Designing a minibinder against coactosin-like protein

The binder covers a patch of coactosin-like protein made of an exposed, largely hydrophobic stretch of helix and neighbouring loops rich in lysine. Every structure and binding effect described here is a computational prediction, not a measurement.

Target sequence: MSDASDPAILEAYNDVRNDKTDTDWLAVTYADDSKKKWKLVGKGTGGLEELKGILTEDFRGYGYLRVITGDELSKRAKFVFIRYIGEKVKFLDRATLGVHQADVEKVISEKSINIEASTHGELIYGDIEKRVKIAGGANYGVGK

Starting binder, 69 residues: SLLYKIFKKYYKDYSKDEQIYYVVEIFLDIMEEVIKENKKNGGSKEELEKILDDIEDSGTDLILQVLNQ

Here is the predicted structure of the unmutated complex.
Amino acid sequence: MSDASDPAILEAYNDVRNDKTDTDWLAVTYADDSKKKWKLVGKGTGGLEELKGILTEDFRGYGYLRVITGDELSKRAKFVFIRYIGEKVKFLDRATLGVHQADVEKVISEKSINIEASTHGELIYGDIEKRVKIAGGANYGVGK
Amino acid sequence: SLLYKIFKKYYKDYSKDEQIYYVVEIFLDIMEEVIKENKKNGGSKEELEKILDDIEDSGTDLILQVLNQ
Repeated sequence: MSDASDPAILEAYNDVRNDKTDTDWLAVTYADDSKKKWKLVGKGTGGLEELKGILTEDFRGYGYLRVITGDELSKRAKFVFIRYIGEKVKFLDRATLGVHQADVEKVISEKSINIEASTHGELIYGDIEKRVKIAGGANYGVGK
Repeated sequence: SLLYKIFKKYYKDYSKDEQIYYVVEIFLDIMEEVIKENKKNGGSKEELEKILDDIEDSGTDLILQVLNQ
């Protein structure tokens, strides 16, 4: 069991979901070496490329990203939950993230898809947008 | 390893997912206690980081053995 109750996390989550804010990403990781509490690492308005600036080789944690999808006549905001496990992260931390994912999802609760990545090359905006469109178009209201 | 043999003696009847859960919980508790003892005894940050790194390596080794059983 881990603790994601720091108000900064929920506040950032609400900012990302609010279409009247420019905030389009947040990231969380463990607050300290005990790995029993989560903290907000950052939030911003610079999209996936700005989020990638936090996702280093030794980062382990979660990102949450607003993605705009749809055709020229209908644009919609969709939300992506990203588990990021940098290439230098030890396997105990990978297992620890898996055990604690539900605790984070209690706070960051609404999303269209989940993505796991270990490198920036796995996080391409166009590919993410396509995945979100497929999930929304094929499975409206089901989630995957 | 001796650690895996001891772990398996007590947790063999749990599912693999449950065994992974317990390894994580055990190692997090160990690391928390080491942090507390280092602070209580006035230990250096550098000594703490080295001890925690060794504990993390041991936990990684145990997780990998659970996954390969």

The binder's second helix lays Tyr21, Val24, Phe27 and Leu28 against the target's Leu92, Ala95, Thr96 and Val99, while Thr60, Ile63, Leu64 and Leu67 of its third helix gather around target Phe91. Acidic side chains on both helices pair with the target's Lys35, Lys36 and Lys90. All substitutions are in the binder, and each variant is built on and compared with the running best, initially this design.

With lysine in place of Glu56 and methionine in place of Ile63, predicted binding is far weaker. No reliable bound arrangement emerges. Glu56 had formed a salt bridge with target Lys35, which a lysine would probably repel, and Ile63 had rested on target Phe91 and Ala95. Either substitution could be responsible.

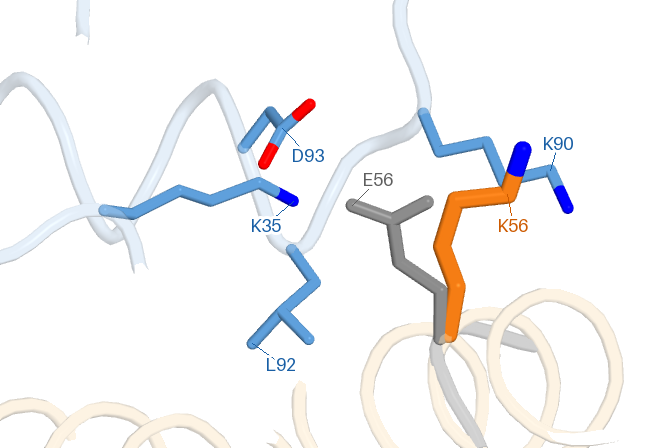
Lysine in place of Glu56, overlaid on the earlier pose near target Lys35, Lys90, Leu92 and Asp93; close-ups show old side chains gray, new ones orange and target residues blue. The close-ups each come from a single predicted structure, whose polar contacts are dashed; some don't hold up in repeat predictions, and the text doesn't count them.

For tyrosine in place of Glu32, the predicted outcome is a loss of affinity. This second-helix position gives up its salt bridge to target Lys36, and the ring lies against target Ser34 instead. Binder Leu52 also leaves target Asp33. Polar contacts appear elsewhere, but apparently do not compensate.

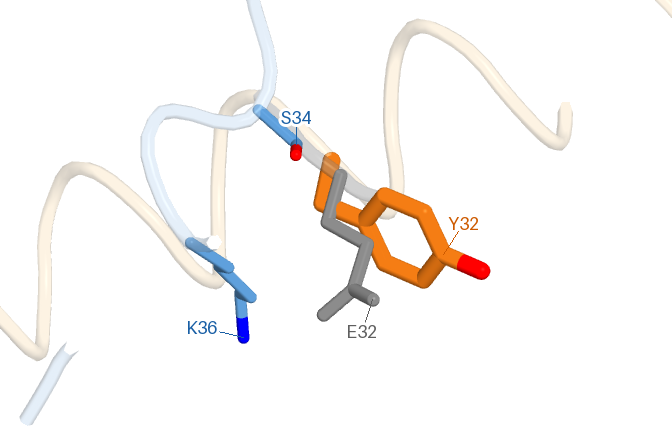
Tyrosine in place of Glu32, with target Ser34 and Lys36.

A variant carrying lysine in place of Leu28 and glutamine in place of Leu64 shows sharply diminished binding in the model. Its placement on the target is uncertain. Leu28 had touched target Lys35 and Thr96, and Leu64 target Phe91, so the pair plausibly strips hydrophobic contact from both helices while adding positive charge near a lysine.

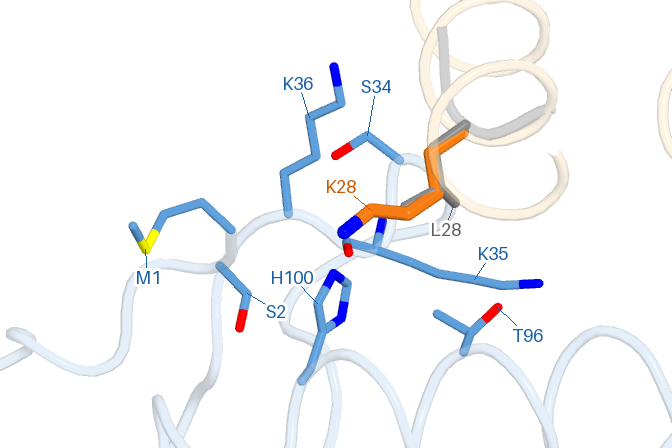
Lysine in place of Leu28, overlaid on the earlier pose near target Lys35, Lys36 and Thr96.

The complex with threonine in place of Asp29 and phenylalanine in place of Ile63 is predicted to hold much less tightly than the running best. It has no dependable geometry to inspect. Threonine cannot keep the salt bridge to target Lys36, and phenylalanine may crowd target Phe91 and Ala95.

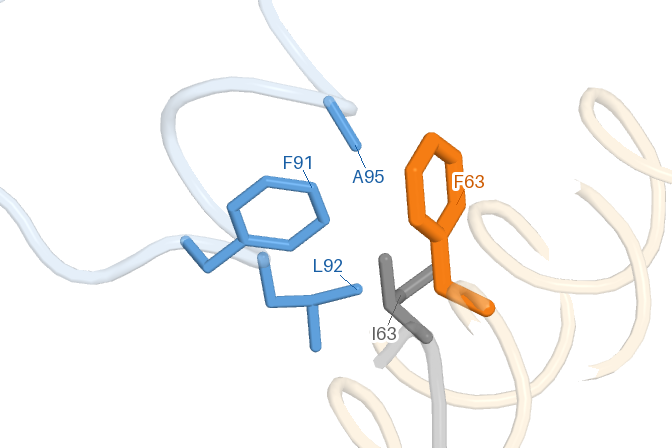
Phenylalanine in place of Ile63, with target Phe91, Leu92 and Ala95.

In the variant with glutamine in place of Met31, the modelled interaction is about the same. Methionine, on the second helix, only grazes target Lys35, and glutamine merely brushes target Asp33, Lys35 and Leu92. Neither seems to contribute much, and the starting design remains the running best.

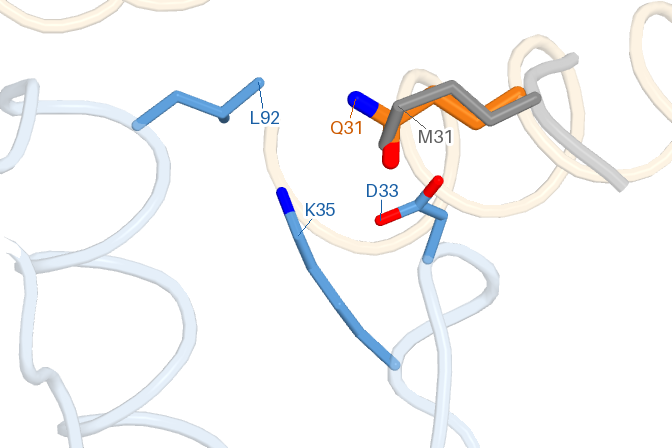
Glutamine in place of Met31, with target Asp33, Lys35 and Leu92.

When asparagine is introduced in place of Asp29 and serine in place of Thr60, the predicted complex is much tighter. Asn29 holds target Lys36 by a hydrogen bond instead of a salt bridge. Thr60 had hydrogen-bonded to the backbone of target Leu92, and Ser60 reaches that of Phe91 as well, while binder Ile63 gains contact with Leu92. Dropping a methyl group may let the hydroxyl sit closer, though neither substitution is tested alone. Both are carried forward.

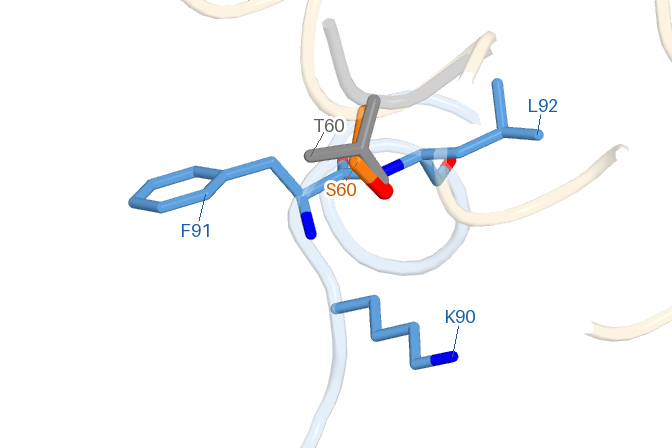
Serine in place of Thr60, with target Lys90, Phe91 and Leu92.

Binding with histidine in place of Glu56 and tryptophan in place of Asp57 is predicted to be far weaker. The binder finds no convincing position. These third-helix acids had paired with target Lys35 and Lys90 respectively, and bulky, largely uncharged rings are probably poor replacements.

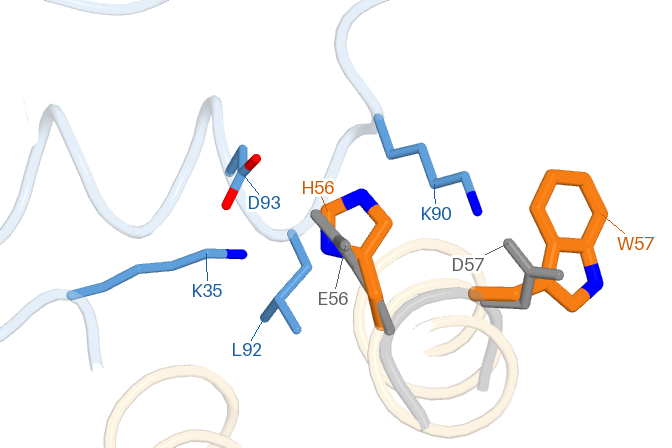
Histidine in place of Glu56 and tryptophan in place of Asp57, overlaid on the earlier pose near target Lys35 and Lys90.

For tryptophan in place of Glu25 and glycine in place of Leu52, the computed result is lower affinity. Glu25 had hardly reached target Met1, and tryptophan finds no lasting partner. Glycine gives up the leucine's contact with target Asp33 and may loosen the third helix. Binder Asn29 also loses its hydrogen bond to target Lys36.

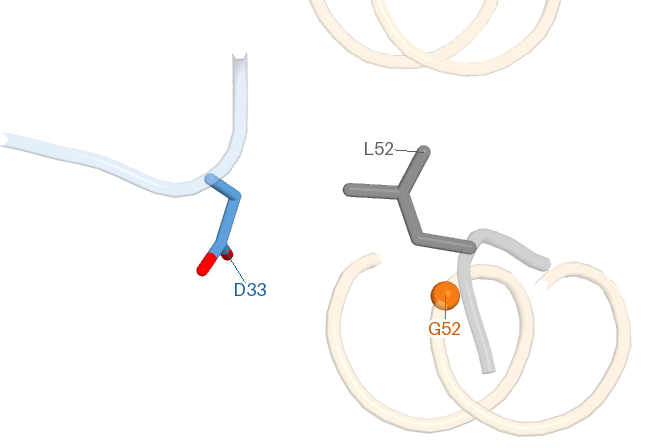
Glycine in place of Leu52, with target Asp33.

With tryptophan in place of Tyr21 and isoleucine in place of Leu28, predicted binding is diminished. The larger ring still lies on target Val99, but Ile28 meets target Lys36 instead of Lys35 and Thr96, and binder Asn29 again lets go of Lys36. Side-chain shape may therefore matter at position 28, although the tryptophan could contribute.

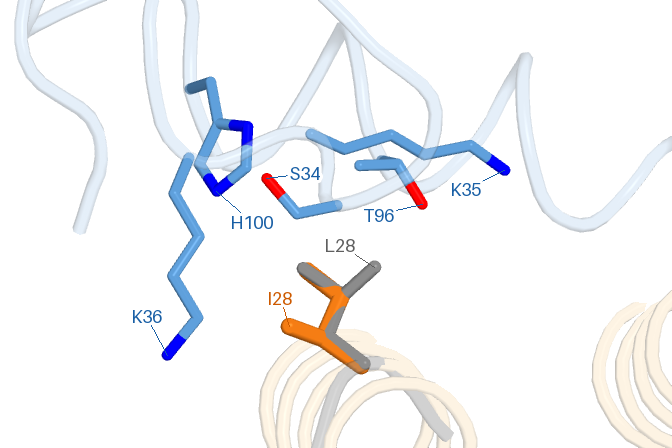
Isoleucine in place of Leu28, with target Lys35, Lys36 and Thr96.

The variant with glutamate in place of both Tyr21 and Ile63 is expected to bind far less tightly than the running best. The model cannot place it with confidence. Tyr21 had covered target Val99, and Ile63 target Leu92 and Ala95; burying carboxylates against these nonpolar groups would likely be costly.

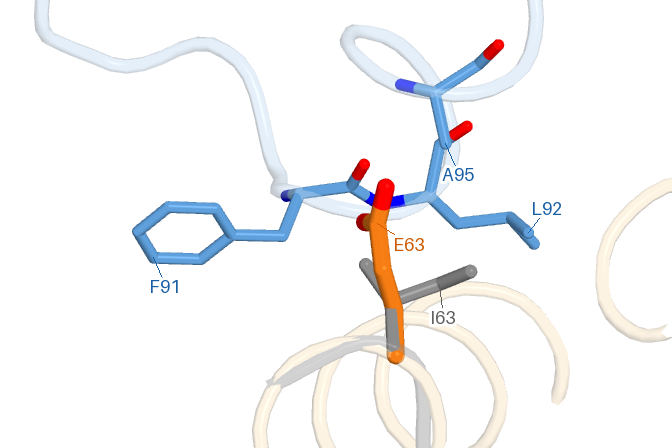
Glutamate in place of Ile63, overlaid on the earlier pose near target Phe91, Leu92 and Ala95.

With arginine in place of Glu32 and threonine in place of Asp53, the predicted interaction is roughly preserved. The original salt bridges to target Lys36 and Lys90 go, as does that between binder Glu56 and target Lys35. Arg32, however, hydrogen-bonds to the backbone of target Ser34 and Lys35, which may offset the losses. The running best is unchanged.

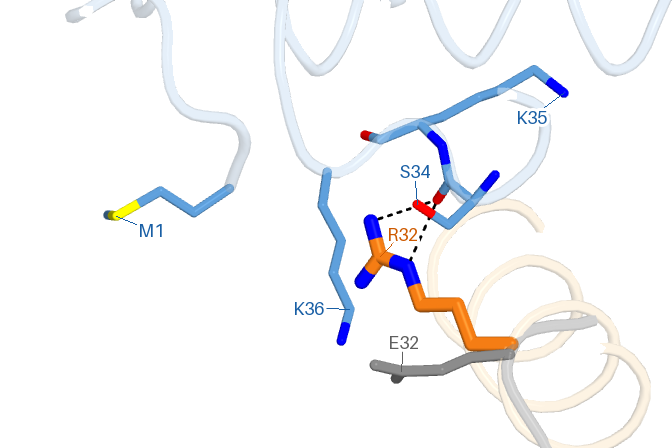
Arginine in place of Glu32, with target Ser34, Lys35 and Lys36.

When aspartate stands in place of both Leu28 and Glu56, the modelled complex is much weaker. Asp28 hydrogen-bonds to target His100 but abandons the leucine's packing against target Lys35 and Thr96. The shorter Asp56 no longer reaches Lys35, and binder Glu32 loses its pairing with target Lys36.

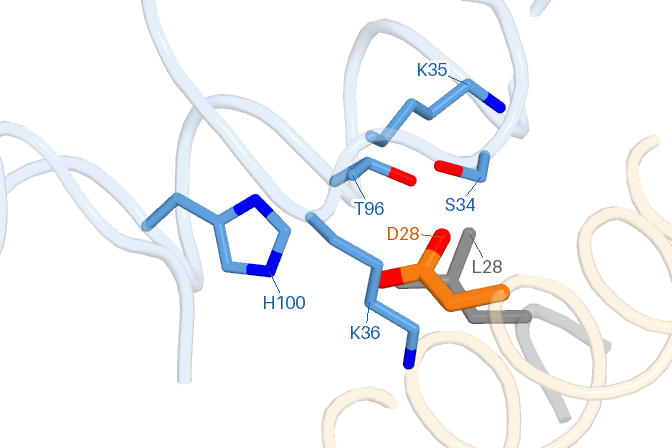
Aspartate in place of Leu28, with target Lys35, Thr96 and His100.

Binding with aspartate in place of both Glu49 and Glu56 is predicted to be stronger. The contacts explain this poorly: Asp56 loses the salt bridge to target Lys35, and Asp49, whose predecessor had no stable contact, sits near the like charge of target Asp33. A new salt bridge from binder Lys45 to Asp33 may help. Both substitutions are kept, and their success points to Asp28 as the likelier problem in the previous variant.

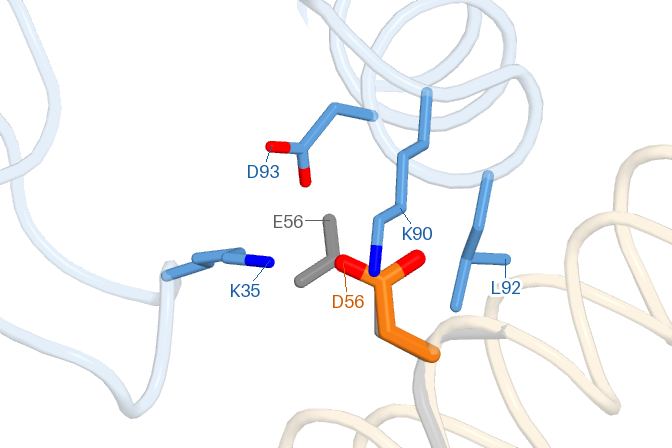
Aspartate in place of Glu56, with target Lys35, Lys90, Leu92 and Asp93.

For isoleucine in place of Val24 and serine in place of Asp49, the prediction is a large loss of affinity. Ile24 touches the same target residues as valine, Ala95, Thr96 and Val99. Serine removes the like-charge pairing with target Asp33, yet binder Lys45 loses its bridge to that residue and binder Ile63 leaves target Ala95. Extra bulk at position 24 may nudge the helices, but the cause is unresolved.

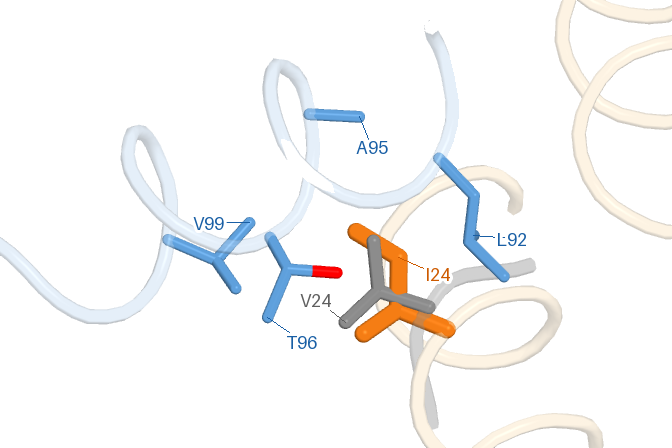
Isoleucine in place of Val24, with target Ala95, Thr96 and Val99.

A variant bearing aspartate in place of Asn29 and tyrosine in place of Leu64 has essentially unchanged predicted binding. Asp29 restores the salt bridge to target Lys36, and Tyr64 lies against target Phe91 as leucine did. Both positions appear tolerant, unless opposing effects cancel. Neither substitution is adopted.

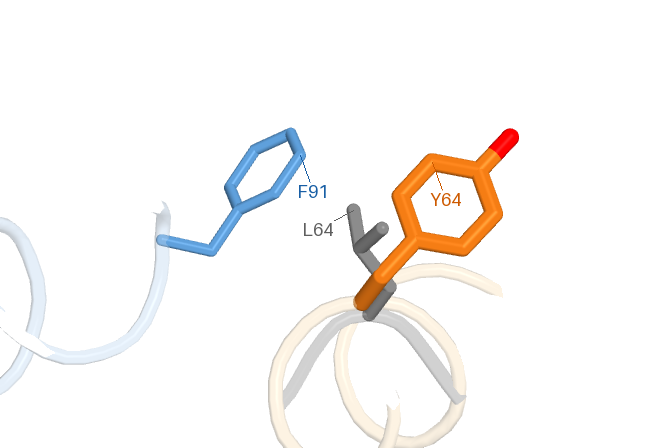
Tyrosine in place of Leu64, with target Phe91.

The complex with asparagine in place of Asp49 and valine in place of Ser60 is computed to be far less tight than the running best. No trustworthy binding mode results. Valine lacks the hydroxyl suited to the backbone of target Phe91 and Leu92, a plausible cause, though this variant also removes the charge at position 49, near target Asp33.

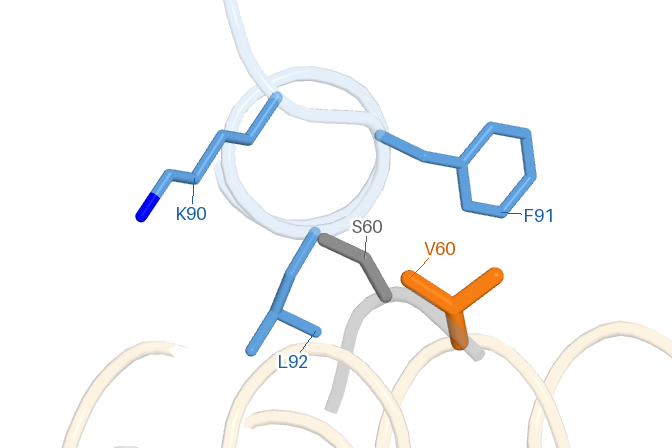
Valine in place of Ser60, with target Lys90, Phe91 and Leu92.

In the variant with arginine in place of Met31, the predicted interaction is strengthened. Where methionine only skimmed target Leu92, arginine hydrogen-bonds to the backbone of target Asp33 and lies along Lys35 despite their like charges. Binder Asp56 now pairs with Lys35, and binder Asp53 adds a backbone hydrogen bond to target Lys90. Since glutamine made little difference earlier, arginine's reach and charge probably matter. This becomes the running best.

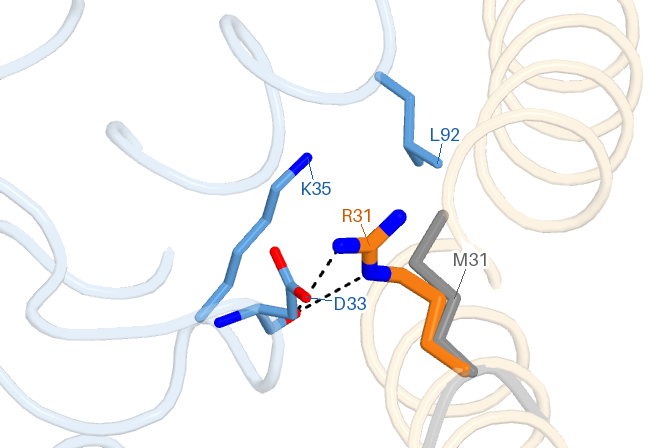
Arginine in place of Met31, with target Asp33, Lys35 and Leu92.

When proline is put in place of Asp57 and leucine in place of Gly59, the predicted complex is much weaker. Proline forfeits the salt bridge to target Lys90 and probably distorts the third helix. Leu59 presses on target Leu92, which glycine scarcely touched, but binder Phe27 loses that same residue and binder Val24 leaves target Ala95, suggesting crowding.

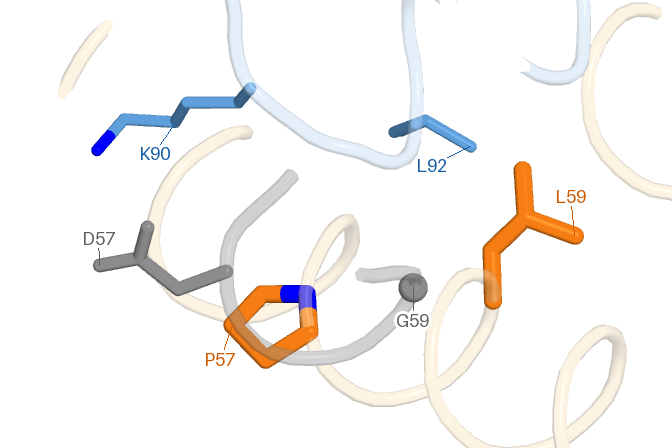
Leucine in place of Gly59 and proline in place of Asp57, with target Lys90 and Leu92.

Modelled binding with glutamine in place of Phe27 and alanine in place of Gly59 is far weaker. Gln27 makes only glancing contact with target Leu92, which the ring had covered. Ala59 now meets Leu92, but binder Val24 and Leu28 slip off target Ala95 and Thr96. Losing the ring and filling the glycine's space could each contribute.

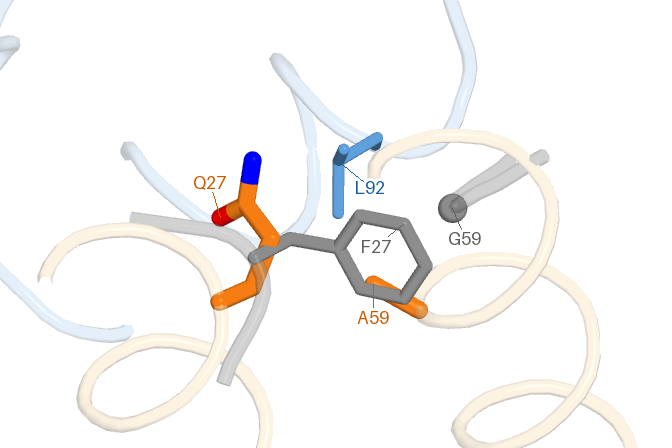
Glutamine in place of Phe27 and alanine in place of Gly59, with target Leu92.

The best design overall carries Asn29, Arg31, Asp49, Asp56 and Ser60. It has a confidently modelled interface and is predicted to bind far better than the start.

Final binder: SLLYKIFKKYYKDYSKDEQIYYVVEIFLNIREEVIKENKKNGGSKEELDKILDDIDDSGSDLILQVLNQ

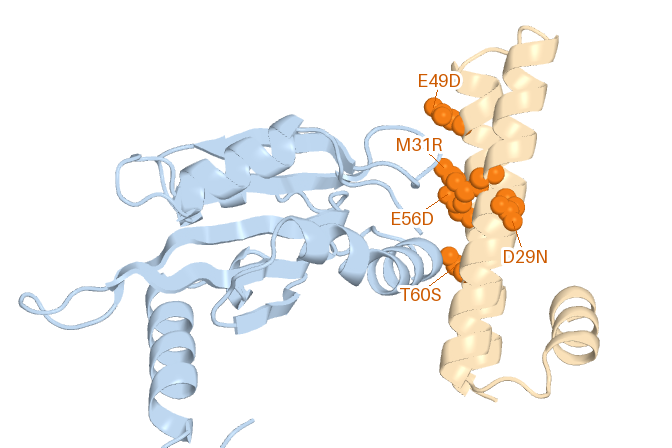
The whole final complex, with the target pale blue, the binder pale orange and side chains that differ from the start as orange spheres.

The predictions favor a closely fitted hydrophobic centre: binder Tyr21, Val24, Phe27, Leu28 and Ile63 over target Leu92, Ala95, Thr96 and Val99, with leucine or tyrosine at binder position 64 against target Phe91. Beside it they favor a small hydroxyl at position 60, bonding to the backbone of target Phe91 and Leu92, and glycine at 59.

Around the rim, they favor binder acids at 32, 53, 56 and 57 facing the target's lysines, although arginine at 32 with threonine at 53 is tolerated, and position 29 accepts asparagine or aspartate. Target Asp33 is best served by binder Arg31 at its backbone and Lys45 as a charge partner, with Leu52 and Asp49 retained nearby.

They disfavor charged or polar replacements in the hydrophobic centre, extra bulk at 24, 59 or 63, tyrosine at 32, loss of the acids at 56 and 57, and new proline or glycine in the third helix. Most of these warnings come from paired substitutions, so the preferences isolated most clearly are arginine over methionine at 31 and glutamate over tyrosine at 32.